User: The target is a TetR family transcriptional regulator from Streptococcus.

Target sequence: MSYFEERFQQIYEKFLFSLKIYSYDSSRREACYQDCLGEMDSLFLRHDTHDLFAKKLLDCKNAFQRKVKKAYLGI

Starting nanobody sequence: QVQLQESGGGLVQAGGSLRLSCKASGITSSFYIVTWYRQAPGKERELVALITSSGLTYTVDSVKGRFTISRDNVQNTVYLEMNNLKPEDTAVYYCNALEVNSLVEYWGQGTQVTVSS

Predicted starting complex, target first:
Amino acid sequence: MSYFEERFQQIYEKFLFSLKIYSYDSSRREACYQDCLGEMDSLFLRHDTHDLFAKKLLDCKNAFQRKVKKAYLGI
Amino acid sequence: QVQLQESGGGLVQAGGSLRLSCKASGITSSFYIVTWYRQAPGKERELVALITSSGLTYTVDSVKGRFTISRDNVQNTVYLEMNNLKPEDTAVYYCNALEVNSLVEYWGQGTQVTVSS
């Protein structure tokens, strides 16, 4: 879990970095948002888990994607 | 409370160098994006450079190759090294810290940089 949390955090911080750079370009901000969501989905899908950890990993991904959406709408 | 203090500003001749520091106190999180902004009289504040907690950096094209942002996590200090300064770099320079999980922003009071021709 700490490995995946660290990876999701890195993807999230890269997204925030991009939002600050593209503060006046709504088209690039939307592309960065969709790319961020997609990168988190890809990280989840690459890890073939079939048990309780699959549920926890999905919950972690969804929690991070909610943070991403909150940041996108607020900054 | 997080507080940011800029230092290192001053008067310098064109072609000269300065190093700005942004020292943070009261930091309880390890996840901050630190951004340097500048604002010249009569102009809008503009982003100059930023650095993430992991050390990813960006500098705007107008200062690329002349300004370098870096951080020292032991001293909780972010630096902006400014070389080959030009009169158009004259501005008040502000540091900003964004705590990435809460999205709370903190601002320093600014430091004046004046580049004489």
């Amino acid at each position: 879990m700490s490995y995946f949390e660290e990876r999701f955090q890195q993807i999230y911080e890269k997204f925030l970095f991009s939002l600050k750079i593209y503060s006046y370009d709504s088209s690039r901000r939307e592309a960065c948002y969709q790319d961020c969501l997609g990168e988190m989905d890809s990280l989840f899908l690459r890890h073939d888990t079939h048990d309780l950890f699959a549920k926890k990993l999905l919950d972690c991904k969804n929690a991070f994607q909610r943070k991403v959406k909150k940041a996108y709408l607020g900054i | 409370q997080v507080q940011l203090q800029e230092s290192g500003g001053g008067l310098v001749q064109a072609g000269g160098s300065l190093r700005l520091s942004c020292k943070a106190s009261g930091i309880t999180s390890s996840f901050y994006i630190v951004t340097w902004y500048r604002q010249a009289p009569g102009k809008e504040r503009e982003l100059v450079a930023l650095i993430t907690s992991s050390g990813l950096t960006y500098t705007v094209d107008s200062v690329k190759g002349r300004f370098t942002i870096s951080r020292d996590n032991v001293q909780n200090t972010v630096y902006l090294e400014m070389n080959n300064l030009k009169p158009e770099d004259t501005a008040v320079y502000y540091c900003n810290a964004l705590e990435v999980n809460s999205l709370v922003e903190y601002w320093g009071q600014g430091t004046q940089v004046t580049v004489s021709s």

Model: All structures and binding effects here are computed estimates that still need testing by experiment.

User: What does I33T+L103K do to the nanobody?

Model: It is predicted to be very damaging. In the parent sequence, I33 in CDR1 and L103 in CDR3 both rest against target L16, and L103 also reaches target A71. The mutant cannot be placed reliably. Polar side chains probably suit this hydrophobic patch poorly, though either mutation could be responsible.

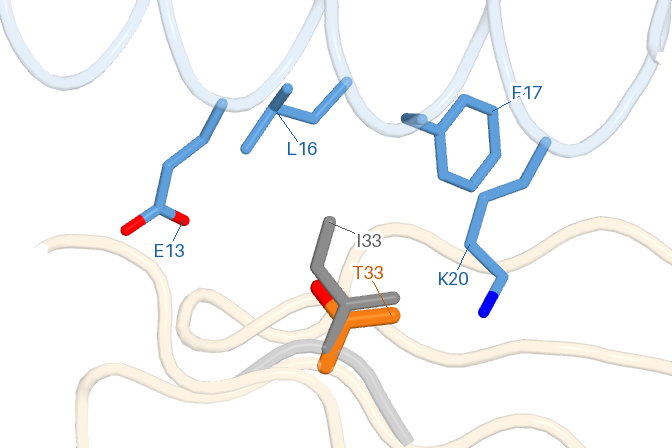
I33T is overlaid on the parent pose near target E13, L16, F17 and K20, with the old side chain gray, the new one orange and target residues blue. Only one of the repeated predictions is pictured each time, with dashes for its possible hydrogen bonds; only those that persist from model to model count as bonds in the text.

User: What about Y58L+N96Q?

Model: The modelled interaction gets much weaker. Binder Y58 covers target F17 and I21, while N96 hydrogen-bonds to target K20. Losing the ring or lengthening the amide could spoil that fit, but there is no dependable mutant structure to settle it.

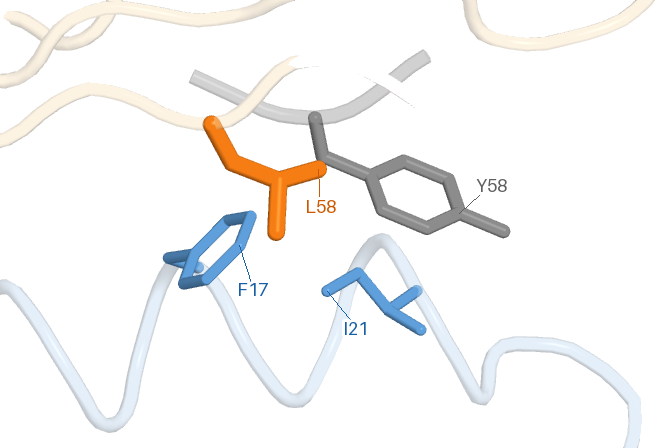
Y58L is shown with target F17 and I21.

User: How does S53Y fare?

Model: It comes out behind in the prediction. S53 in CDR2 hydrogen-bonds to target E13, and tyrosine makes a backbone hydrogen bond there. Binder T52 and S54 gain contact with E13, but V100 loses it, L103 trades target L16 for K70, and T35 leaves target K20. The bulky ring seems to shift the wider interface.

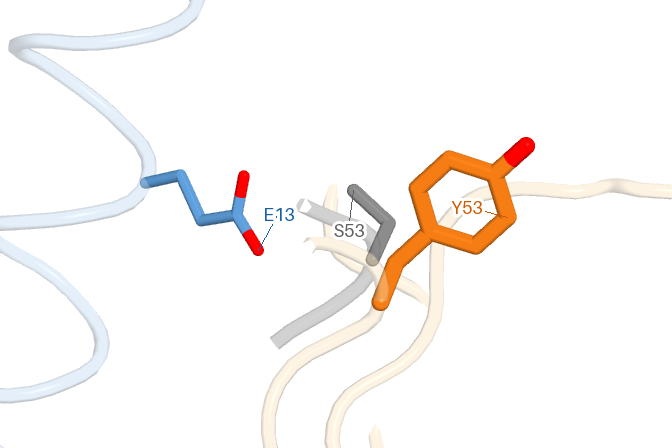
S53Y is shown beside target E13.

User: And L98Y?

Model: This mutant is far inferior by the score. L98 in CDR3 only grazes target K20 and I75, yet tyrosine leaves the binding arrangement uncertain. There may be too little room for a rigid ring.

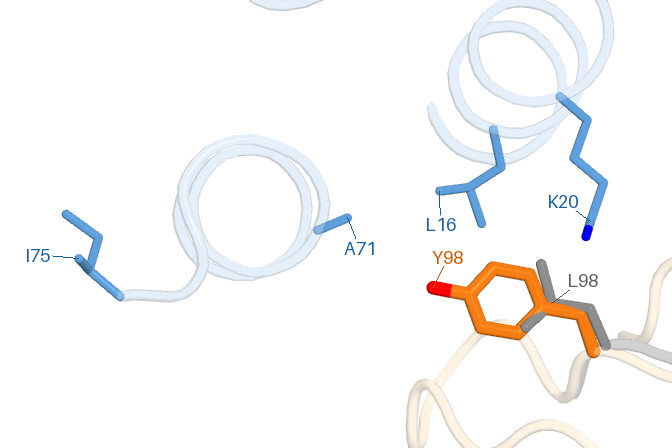
L98Y appears among target L16, K20, A71 and I75.

User: What happens with S54R?

Model: It is predicted to boost binding and joins the parent sequence. S54 in CDR2 has no consistent partner, whereas arginine forms salt bridges with target E6 and E13 and lies against Q10. Reaching this acidic patch with a long, positive side chain apparently outweighs the lost contact between binder T35 and target K20.

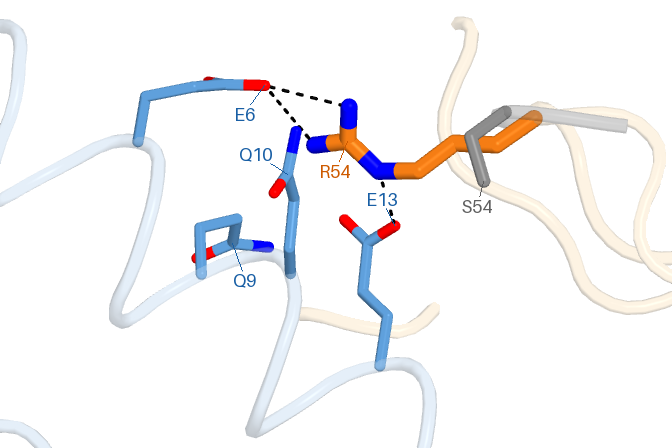
S54R is shown with target E6, Q9, Q10 and E13.

User: How about I33V+T57D?

Model: The pair is predicted to diminish binding. Valine, one carbon smaller, loses isoleucine's contact with target L16, while position 57 only brushes target F17 before and after. Lost packing is a plausible cause, though the added negative charge may also matter.

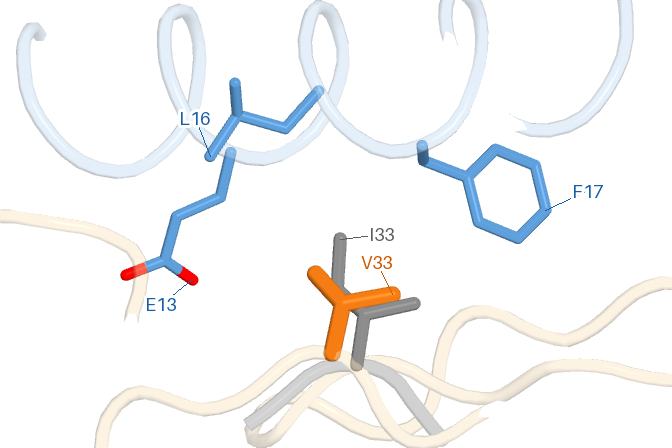
I33V appears with target E13, L16 and F17.

User: What does L50F+L103F do?

Model: It falls far behind in the prediction. Binder L50 sits against target F17 and K20, and L103 against target L16 and A71. With both phenylalanines, no convincing pose emerges, suggesting that at least one site needs a particular shape as well as hydrophobicity.

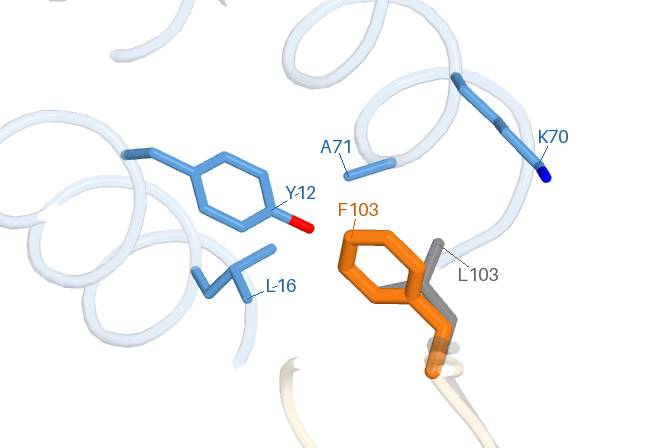
L103F is overlaid on the parent pose near target Y12, L16, K70 and A71.

User: And L50E+Y58Q?

Model: Predicted binding drops sharply. Both original CDR2 residues help cover target F17, with Y58 extending to I21. The mutant's placement is uncertain, but charged and polar replacements would probably shield this nonpolar surface poorly.

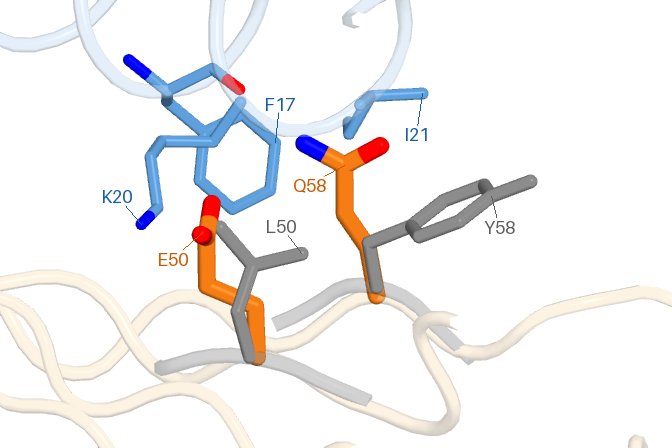
L50E+Y58Q is overlaid on the parent pose near target F17, K20 and I21.

User: How does R54S+Y58H compare?

Model: It is inferior by the score. Returning to serine removes the salt bridges to target E6 and E13 and the contact with Q10, although binder T35 regains target K20. Histidine keeps tyrosine's contacts with target F17 and I21, so the reversion is the likelier cause.

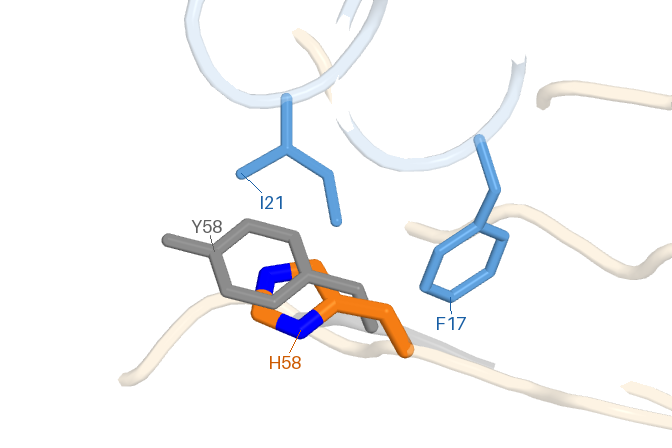
Y58H is shown with target F17 and I21.

User: What about T57I+Y58H?

Model: This mutant comes out ahead in the prediction and becomes the parent sequence, retaining R54. H58 meets target F17 and I21 as tyrosine does, and I57, like threonine, hardly reaches F17. These contacts do not explain the gain or show which mutation supplies it.

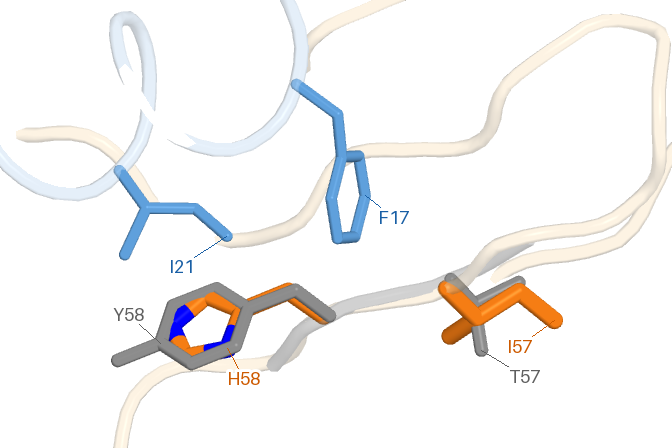
T57I+Y58H appears beside target F17 and I21.

User: What is the effect of T35P+T52I?

Model: It is predicted to be strongly damaging. Position 35 loses its faint contact with target K20, and the hydrogen bond from framework Y37 to that lysine disappears. Position 52 stays against target F17. Proline may distort the strand carrying Y37, though the larger isoleucine could contribute.

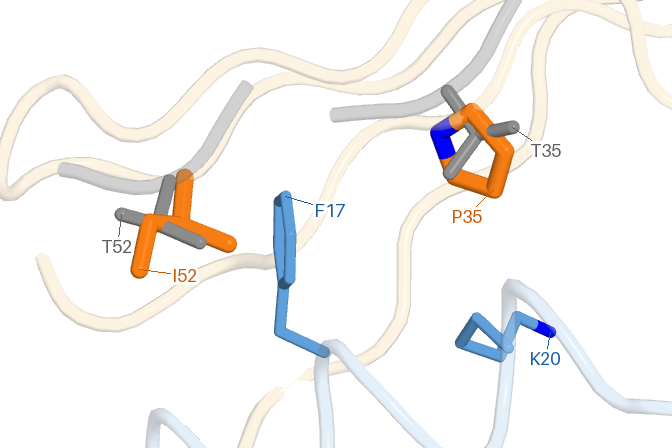
T35P+T52I is shown with target F17 and K20.

User: And F31S+T52S?

Model: The pair is predicted to be advantageous, and both mutations enter the parent sequence. F31 in CDR1 merely skims target E13, whereas S31 hydrogen-bonds to it. S52 keeps threonine's contact with target F17. A small hydroxyl side chain plausibly suits the glutamate, but neither mutation is assessed alone.

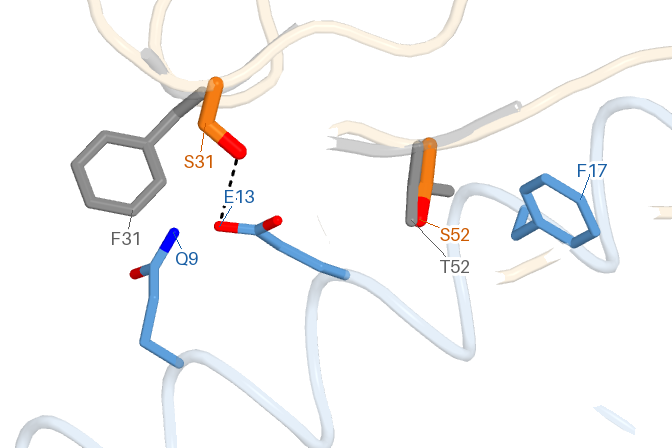
F31S+T52S appears with target Q9, E13 and F17.

User: What does I51H do?

Model: It is predicted to be tolerated, with about the same result, and is not kept. Either side chain makes only glancing contact with target F17, which may explain the indifference.

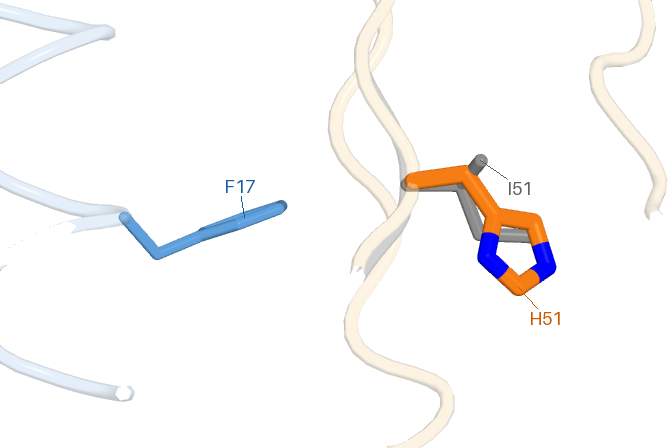
I51H is shown near target F17.

User: How about S52F?

Model: The modelled interaction gets far weaker. S52 lies directly against target F17, and phenylalanine leaves no trustworthy pose. A large ring probably cannot fit where the two proteins approach so closely.

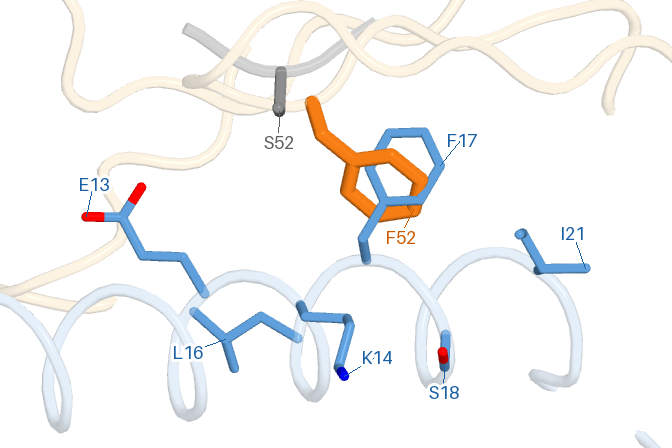
S52F is overlaid on the parent pose near target E13, K14, L16, F17, S18 and I21.

User: And H58F?

Model: Predicted binding is essentially unchanged, so H58 stays. Phenylalanine covers target F17 and I21, as histidine and tyrosine do. A flat ring seems to supply this contact without needing a polar group.

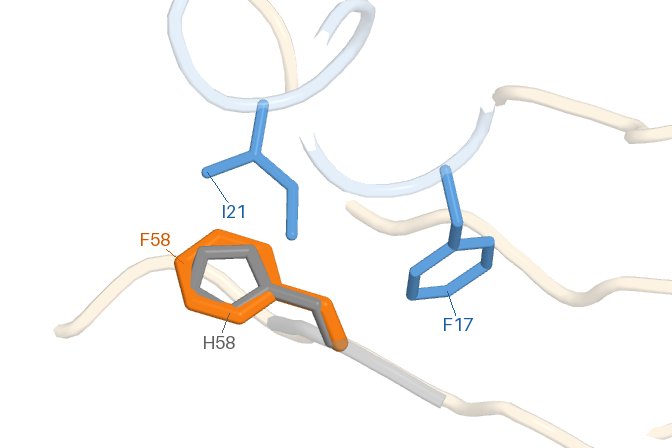
H58F appears beside target F17 and I21.

User: What happens with S31G+L56M?

Model: It comes out about level in the prediction, and the parent sequence stands. Glycine gives up the hydrogen bond to target E13. Methionine keeps leucine's contacts with target K14 and F17 and adds E13. The effects may cancel, or both may be small.

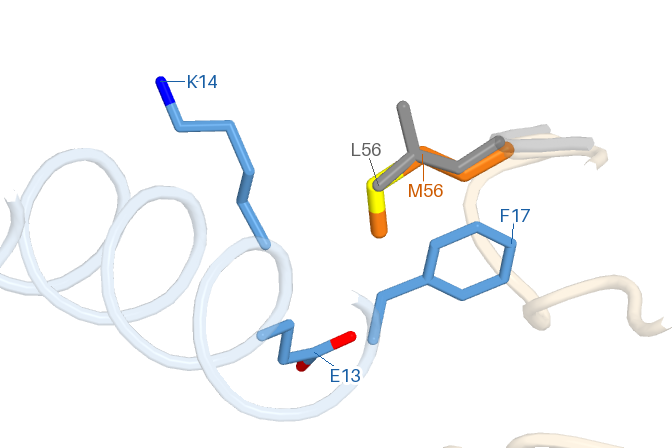
L56M is shown with target E13, K14 and F17.

User: How does L50S+S52R fare?

Model: It is predicted to diminish binding greatly. Both positions still touch target F17, but position 50 loses target I21. Binder L98 gains target L16, while S31 loses its hydrogen bond to target E13 and R54 its salt bridge and packing there. Serine may leave a gap, and arginine may crowd the residues around E13.

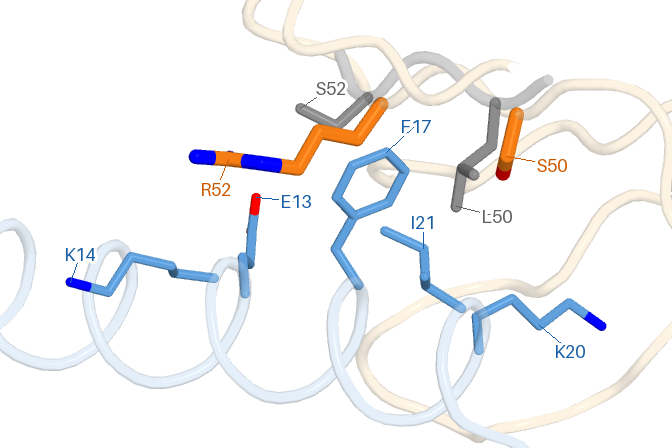
L50S+S52R appears among target E13, K14, F17, K20 and I21.

User: What about I33T+I51H?

Model: The mutant is much inferior by the score. I33 nestles against target L16 and F17, whereas threonine only grazes F17, as position 51 does throughout. Binder S31 also loses its bond to target E13, and L50 loses target I21. Since I51H alone is tolerated, the smaller, more polar T33 is the likely cause.

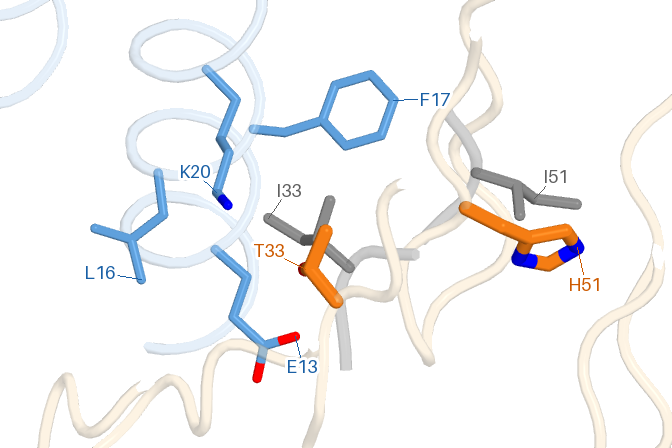
I33T+I51H is shown with target E13, L16, F17 and K20.

User: And L56W?

Model: The modelled interaction holds about steady, so L56 stays. Tryptophan retains the contacts with target K14 and F17 and adds E13, as methionine does. This position appears to accept extra bulk without rewarding it.

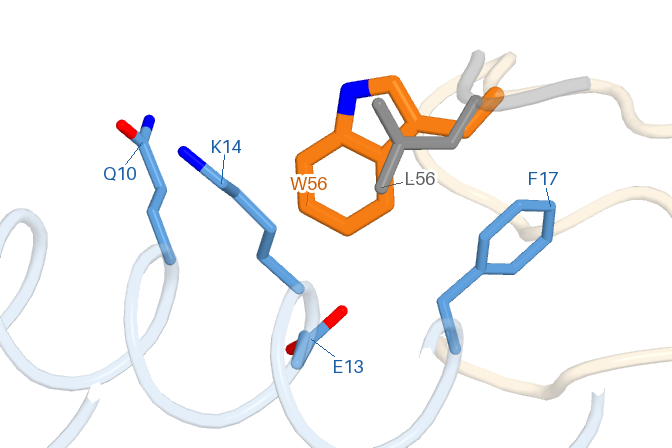
L56W appears with target Q10, E13, K14 and F17.

User: Which design is best overall?

Model: The one carrying F31S+T52S+S54R+T57I+Y58H, which comes out far ahead of the start in the prediction and has a confidently modelled interface.

Final sequence: QVQLQESGGGLVQAGGSLRLSCKASGITSSSYIVTWYRQAPGKERELVALISSRGLIHTVDSVKGRFTISRDNVQNTVYLEMNNLKPEDTAVYYCNALEVNSLVEYWGQGTQVTVSS

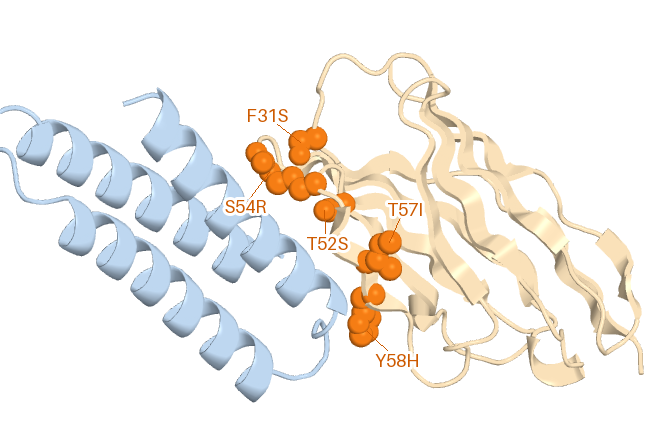
The whole final complex shows the target in pale blue and the binder in pale orange, with side chains that differ from the start as orange spheres.

User: What does this target want from a binder?

Model: The predictions favor closely fitted cover for the helical surface formed by target L16, F17, I21 and A71. On the binder, that means aliphatic I33, L50 and L103, a small residue at 52, a ring at 58 and a hydrophobic side chain of flexible size at 56. Binder V100 adds packing against target L16 and a backbone hydrogen bond to Y12.

Around that patch, they favor complementary polar groups: arginine at binder 54 for target E6 and E13, with serine at 31 a possible further help. Binder Y37, N96 and E105 engage target K20, and N101 bonds to target Q9 and K67, though their individual contributions are untested.

The predictions argue against shrinking binder I33 or putting large rings at 52, 53 or 98. Less certainly, because the evidence comes from paired mutations, they disfavor proline at 35, polar or aromatic replacements at 50 and 103, and losing the ring at 58.